# Edits to a minibinder against a Phytophthora rubi Crinkler effector

The surface covered by the binder centred on an exposed β-strand of the target, flanked by hydrophobic patches and charged side chains. The target was a Crinkler effector N-terminal domain-containing protein from Phytophthora rubi, possibly one domain of it. The 70-residue binder presented one strand and three helices.

Target sequence: MVEISLKCAIVGQPGTFDVTTDDGKKVSVLKKEIKSDNSTTITCDTKDLKLFLAKKDGEWMRDVDPAVLELREGWVHPDVQTLIDGKRMWETRTIRDVLEENHMTTPQSSQVHVLVVVPTAIVIDVGGDEYESICTRELRYYKQRGNLIKVQHT

Starting binder: NSESYRITLDEDQLREFIKLILDAAREKLSPGEYEIAERMLAEARRQFYARNGAEAARLTREVLREIARQ

Co-folded model of the target and the binder:
């Protein structure tokens, strides 16, 4: 068990924060620590948080990276978008396992380590003509299979 | 006939929905209009993460409306 300090950023919110923990703890415990530190802004269930390593070109993203500068301002740079579209940290893995599997060096204070995505939903009300303009076999397919895109005729 | 639909999307679904919108935009809009649509959808994603769901929805619908006009 080795004490580590991880600099975290909630994607879309300004600022960063540090979490001091140990690398033998599971990602599920890290999620609890993150929510505990941000309980006024994170209101979702802990298990629904998504965590991502802030890895760019095999290395931790640095404080001076334009993507990190934008992240601190609450903006989502394309590099960050690419990361959060990718593979998340699985909650049943230990922090050590995740770092070792990804060949990450010891976290340092000049870096950002964990990107936090807080789940939310968007509701879009559209007219029939707008729906039909993008209504492809794929959209109808998703609706027919009871997939994740929920479409209600109103 | 006045039909309307309510589309509910989480983060993963919004990402896929934006891909579908951009596919339609590439087919139906000029290159210049496509570029504007792409920027508006990127902004919609930023607003979604910032928990400005109403603005994210407005931007997304604006692109849908432009495509429908074609």
């Amino acid at each position: 068990m080795v004490e580590i300090s991880l600099k975290c950023a909630i994607v879309g919110q300004p600022g960063t924060f540090d979490v001091t923990t140990d690398d033998g703890k599971k990602v599920s415990v890290l999620k609890k620590e993150i929510k505990s530190d941000n309980s006024t802004t994170i209101t979702c269930d802990t298990k629904d948080l998504k965590l991502f390593l802030a890895k760019k070109d095999g290395e931790w993203m640095r404080d001076v990276d334009p993507a990190v500068l934008e992240l601190r301002e609450g903006w989502v740079h394309p590099d960050v978008q690419t990361l959060i579209d990718g593979k998340r940290m699985w909650e049943t893995r230990t922090i050590r396992d995740v770092l070792e599997e990804n060949h990450m060096t010891t976290p340092q204070s000049s870096q950002v380590h964990v990107l936090v995505v807080v789940p939310t939903a968007i509701v879009i009300d559209v007219g029939g003509d707008e729906y039909e303009s993008i209504c492809t076999r794929e959209l109808r397919y998703y609706k027919q299979r009871g997939n994740l895109i929920k479409v209600q005729h109103t | 006939n006045s039909e309307s639909y309510r589309i509910t999307l989480d983060e993963d679904q919004l990402r896929e929905f934006i891909k579908l919108i951009l596919d339609a935009a590439r087919e139906k809009l000029s290159p210049g209009e496509y570029e504007i649509a792409e920027r508006m959808l990127a902004e919609a994603r930023r607003q979604f993460y910032a928990r400005n769901g109403a603005e994210a929805a407005r931007l997304t619908r604006e692109v849908l409306r432009e495509i429908a006009r074609q």

Structures and outcomes alike were computed, with each variant judged by a score of its modelled interface rather than by experiment. Every variant was made from, and compared with, the best design so far, here called the working design. All edits were to the binder.

## The paired strands and neighbouring helices

The first variant, Y5E with L9M and R65K, was a poorer predicted binder. Binder Y5 and L9 had hydrogen-bonded through their backbones to target V126 and I122, while R65 in the third helix only grazed target E130. No reliable complex emerged. Replacing the ring that lay against target G128 and Y131 with a charge may have contributed.

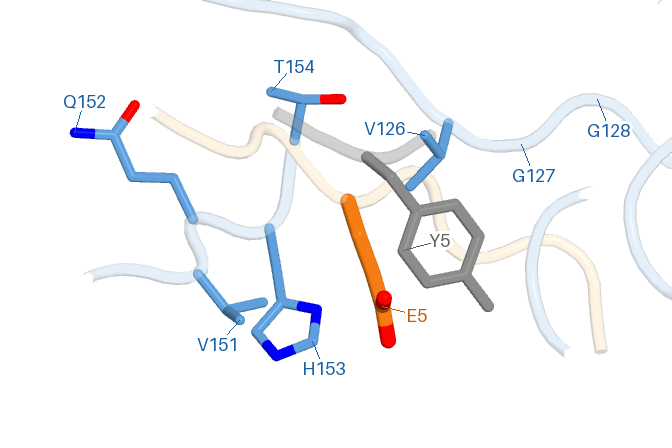
Y5E near target V126, G128 and V151, with the old side chain gray, the new one orange and target residues blue. The close-ups each come from a single predicted structure, whose polar contacts are dashed; the text follows the consensus of the predictions, so the two can differ.

S2P with L9G left predicted binding about the same. Glycine gave up leucine's packing against target I122 but kept the backbone hydrogen bond, suggesting that the side chain was dispensable. The proline, near the binder's N-terminus, merely brushed target H153.

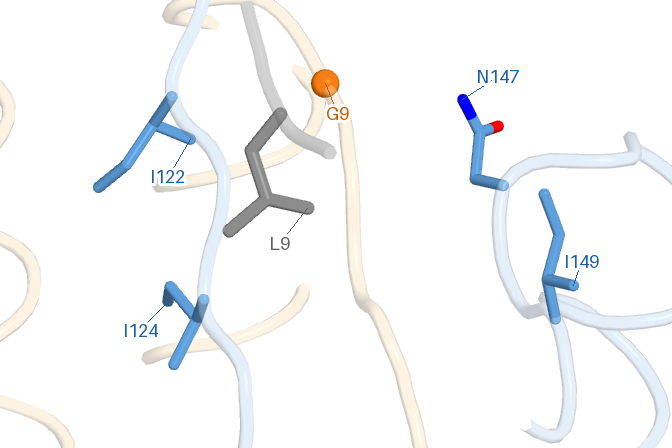
L9G beside target I122, I124 and I149.

L9I, F48L and R51M together also scored level. Binder I9 kept the backbone bond but packed against target I149 instead of I122. In the second helix, the smaller L48 lost target A121, while the nearby loop residue M51 gained nonpolar contact with target V118 and T120.

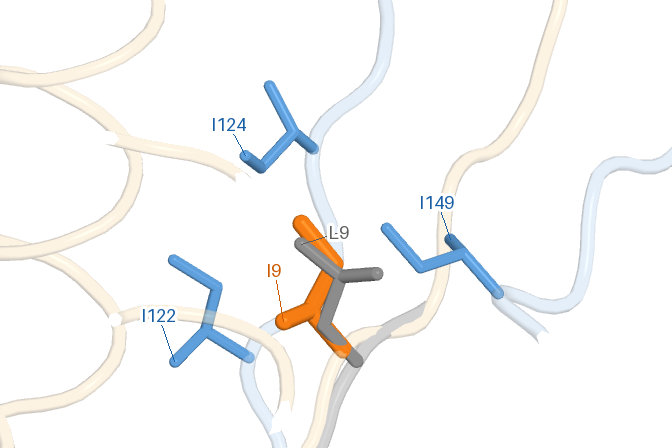
L9I among target I122, I124 and I149.

Combining S4Y, E11L and A24Y made no appreciable predicted difference. Binder Y4 gained a backbone bond to target V151, and Y24 bonded to the backbone of target I134. L11 removed both a salt bridge with target K50 and a like-charge approach to target D85, effects that may have offset each other.

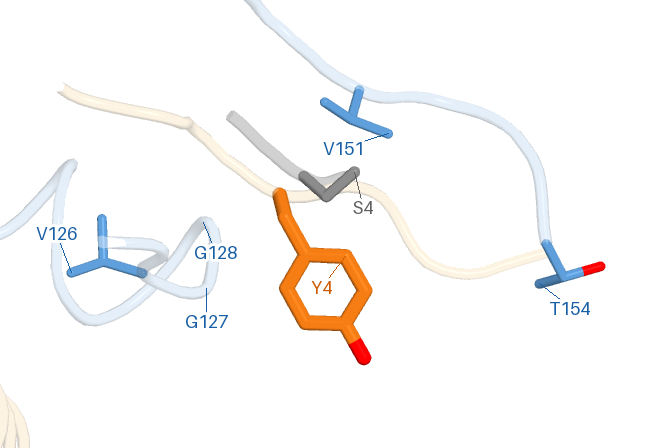
S4Y near target V126, V151 and T154.

T8E, K28T and R45H gave a predicted loss. Binder T8 had lightly touched target I122 and V123, K28 had bonded to the backbone of target S133, and R45 had paired with target D85. Mostly neutral histidine would be a weak substitute in that salt bridge, but without a dependable model the cause stayed uncertain.

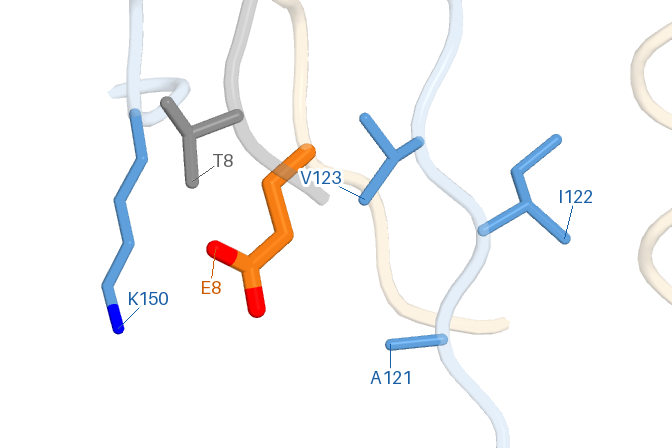
T8E near target I122, V123 and K150.

L9G, E11H and I36R produced a large predicted gain and were carried forward. Binder G9 kept its backbone bond to target I122, H11 shed glutamate's contacts with target K50 and D85, and R36 in the second helix made no lasting contact. Binder I7 and F17 now packed against target I149, and T8 against target V123. Removing bulk and charge where the strand met the first helix may have allowed closer seating, although neither L9G nor loss of the glutamate had helped in earlier combinations.

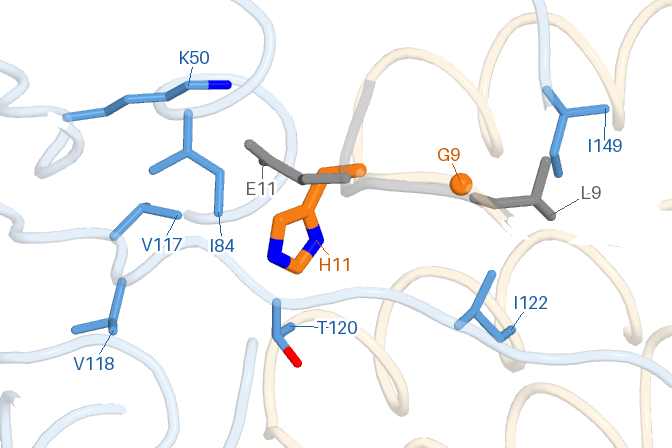
L9G and E11H near target K50, T120, I122 and I149.

## The hydrophobic centre and its borders

With S2P and G53Y, predicted binding was much weaker. Tyrosine replaced a third-helix glycine close to target I122 and packed against target T120. Meanwhile, binder S4 exchanged its bonds to target T154 for one to V151. Because S2P had appeared in a neutral variant, the bulky ring was the likelier cause.

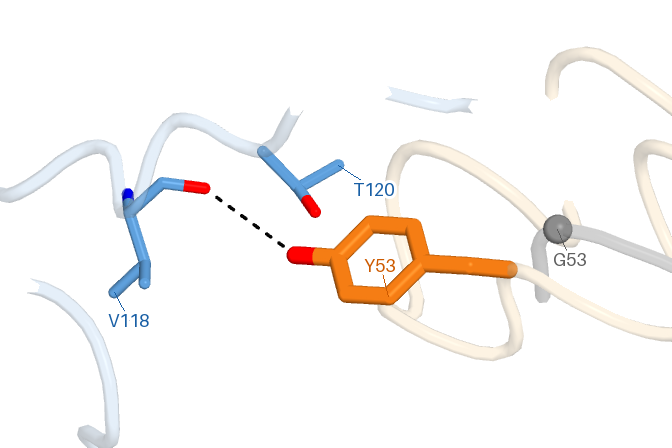
G53Y beside target V118 and T120.

L20Q with R61F was far inferior by the score. Binder L20 had rested on target I134, E138 and Y142, while R61 had bonded to the backbone of target D125 and formed a salt bridge with E130. The edits put a polar group on a largely nonpolar patch and a ring in place of a charge partner. Either could explain why no trustworthy complex was found.

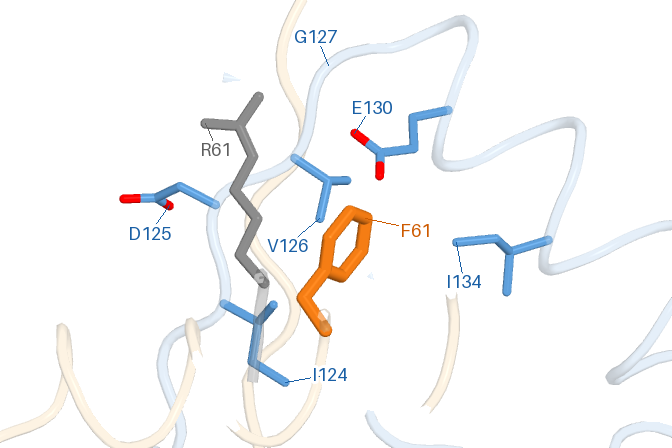
R61F near target D125, V126 and E130.

A large predicted loss followed R6G, I7L and A24E, again with no reliable placement. Binder R6 had paired with target D125, I7 had packed among target V126, I149 and V151, and A24 had touched target I134. Glycine removed a salt bridge and probably loosened the middle of the strand, while glutamate brought charge to a hydrophobic contact.

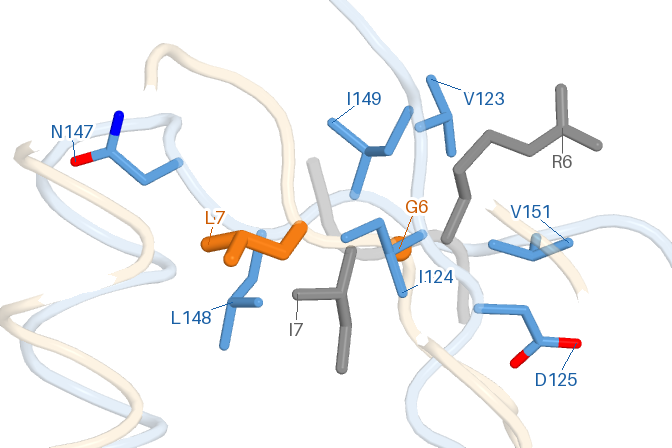
I7L and R6G near target V123, D125, I149 and V151.

Y5E, I7M and I67L made a much poorer predicted binder. In the working design, Y5 lay against target G128, Y131, V151 and H153, I7 filled the adjoining hydrophobic site, and I67 touched target I134. The variant could not be placed with confidence. Y5E had now featured in two losses, which suggested a need for the ring without isolating it.

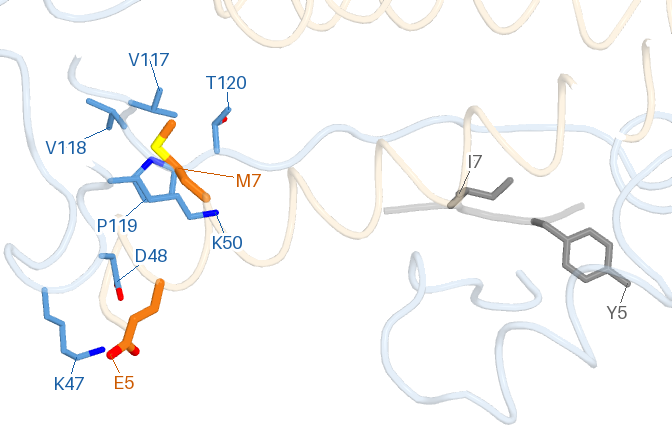
Y5E and I7M, with the variant overlaid on the earlier design's pose, near target K50, V117 and T120.

## The first helix and the target's C-terminal segment

N1S with L20M weakened predicted binding. Neither residue at position 1 held a contact, which pointed to position 20. Methionine kept target E138 and Y142 but traded I134 for L139, and its flexible, unbranched chain may have fitted less well.

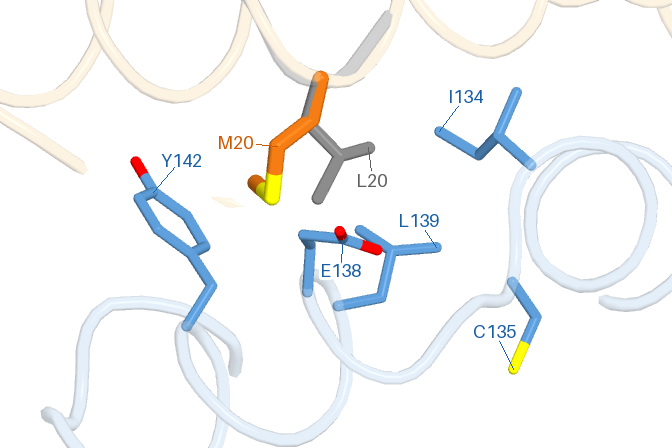
L20M among target I134, E138, L139 and Y142.

Q13E with G53Y was inferior by the score. Binder Q13 had packed against target L148 and I149 and bonded to the L148 backbone, whereas glutamate turned to target Y142 and N147. Binder Y53 again met target T120 and S4 again left target T154, adding to the suspicion of bulk at position 53.

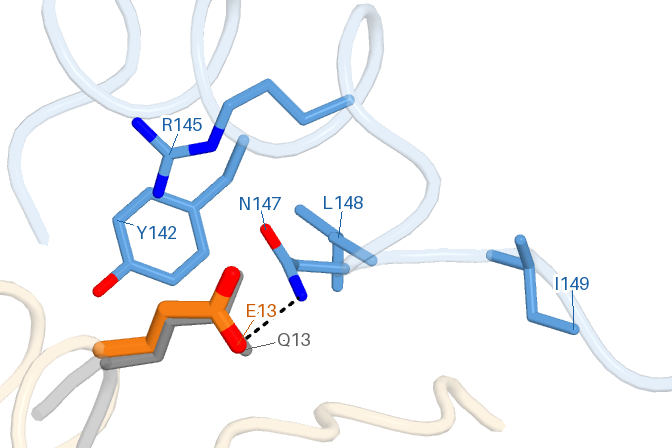
Q13E near target Y142, N147 and L148.

Predicted binding held steady with S2P and R15K. The proline made no stable contact, and lysine barely reached target D85, with which arginine had formed a salt bridge. That bridge therefore seemed nonessential.

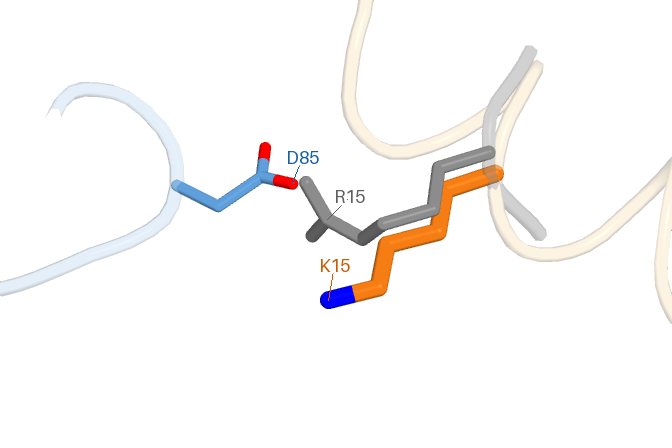
R15K opposite target D85.

R6W with Q13V caused a large predicted loss. Tryptophan packed against target V123, D125 and V151 but could not form the D125 salt bridge, and the backbone bond at this position moved from target Q152 to I149. Valine lacked the amide that had bonded to target L148. Lost polar contacts and altered strand pairing may both have mattered.

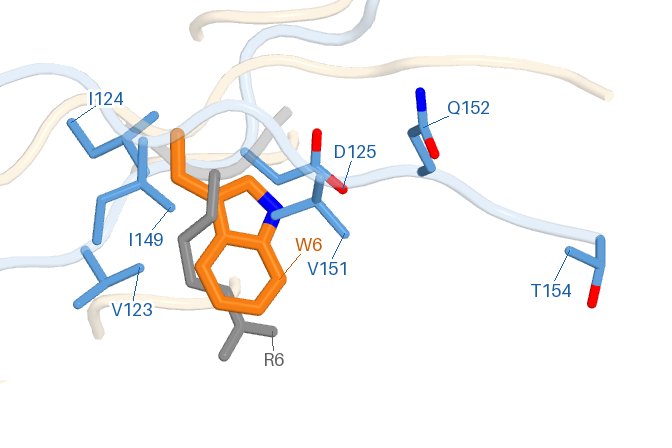
R6W near target V123, D125, I149 and Q152.

I21W with R51A was also a far poorer predicted binder. In the first helix, W21 packed against and bonded to target Y131, where isoleucine had only grazed target I134. A51 lost arginine's contact with target G12. The binder shifted, perhaps to accommodate the larger ring.

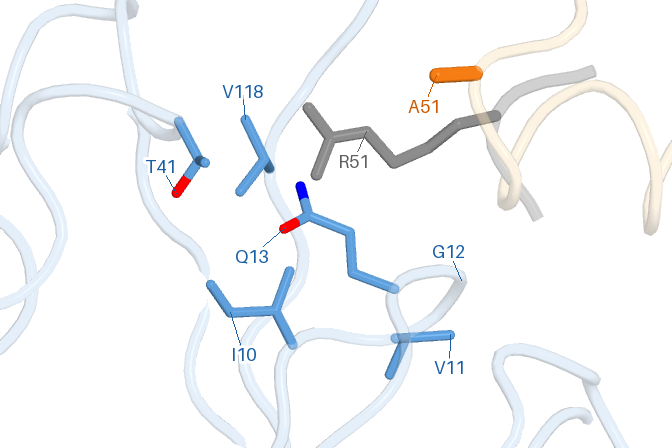
R51A near target V11, G12 and V118.

I7F, L20I and A42R left the score essentially unchanged. Binder F7 kept its backbone bond to target I124 and packed against I124 and N147 instead of V126, I149 and V151. R42 made no steady contact. Binder I20 touched the same residues as M20 had, and S4 again left target T154, so neither change in contacts alone explained the earlier losses.

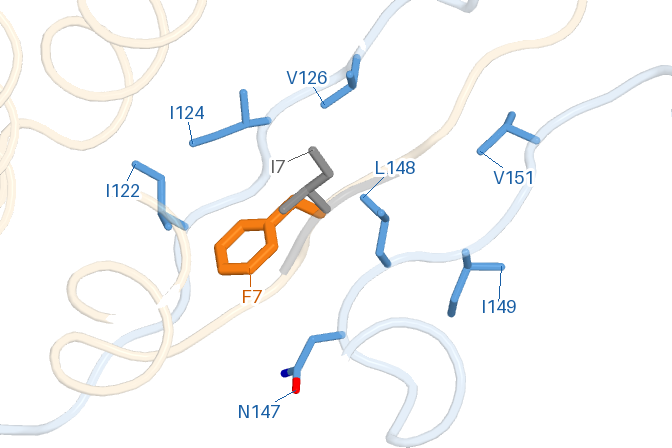
I7F among target I124, V126, N147 and I149.

Q13E with L29M brought neither a predicted gain nor a loss. This time glutamate stayed against target L148 and I149 and formed a salt bridge with K150, while loop residue 29 remained out of contact. That further implicated G53Y in the earlier loss with Q13E.

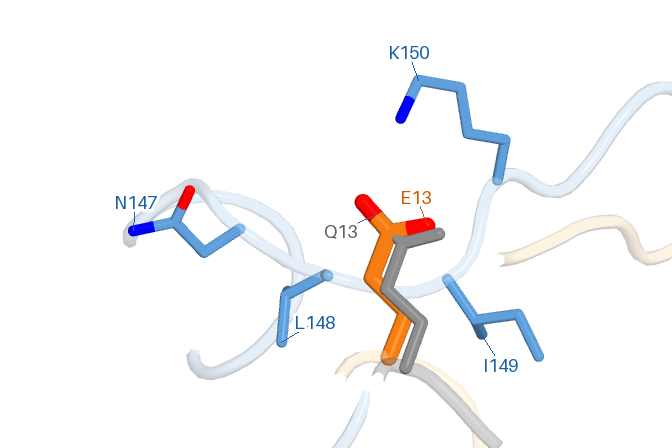
Q13E beside target L148, I149 and K150.

## The helices over the target strand

K28E with A57V made predicted binding much stronger, and both edits were kept. Binder E28 gave up lysine's bond to target S133. In the third helix, V57 packed against target I124, where alanine had touched both I122 and I124. Binder I7 also gained target I124, and H11 gained target I122. Valine's extra bulk plausibly filled out this hydrophobic cluster, though the two edits were not tested separately.

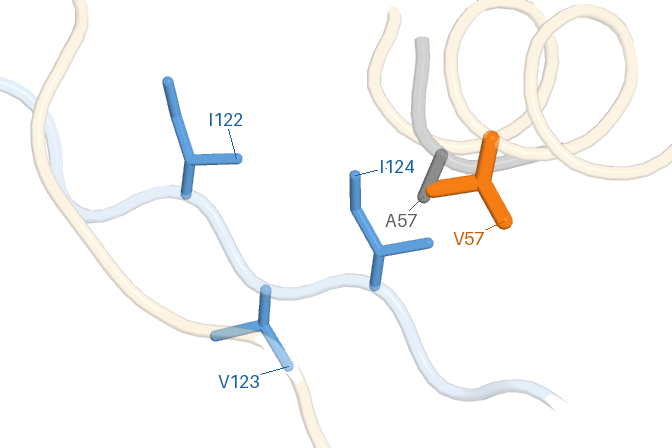
A57V beside target I122, V123 and I124.

## What the target favored

This variant was the best overall. It carried L9G, E11H, K28E, I36R and A57V, had a confidently modelled interface and was a far better predicted binder than the start.

Final binder: NSESYRITGDHDQLREFIKLILDAAREELSPGEYERAERMLAEARRQFYARNGAEAVRLTREVLREIARQ

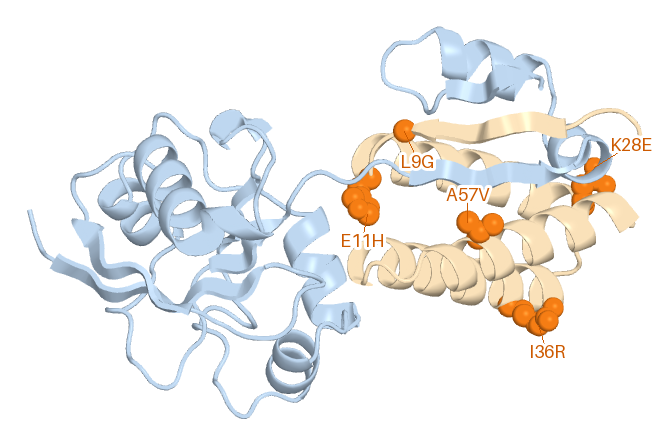
The final complex, with the target pale blue, the binder pale orange and side chains that differ from the start as orange spheres.

The predictions favored a binder strand paired on both sides, with Y5, I7 and G9 bonding to target V126, I124 and I122, and S4, R6 and T8 to target T154, Q152 and K150. Along it, they favored an aromatic ring at position 5, arginine at 6 facing target D125, and a hydrophobic residue at 7. Glycine at 9 with histidine at 11 suited the turn into the helix.

Around the strand, the models favored nonpolar cover of target I122 and I124 by binder L14, F48 and V57, and a branched aliphatic residue at 20. Binder arginines 45 and 61 supplied partners for target D85 and E130, while position 13 accepted glutamine or glutamate.

The predictions argued most consistently against glutamate at 5, tyrosine at 53 and removal of the arginine at 6. Tryptophan at 21 and phenylalanine at 61 were also suspect, though each appeared only once and alongside another edit.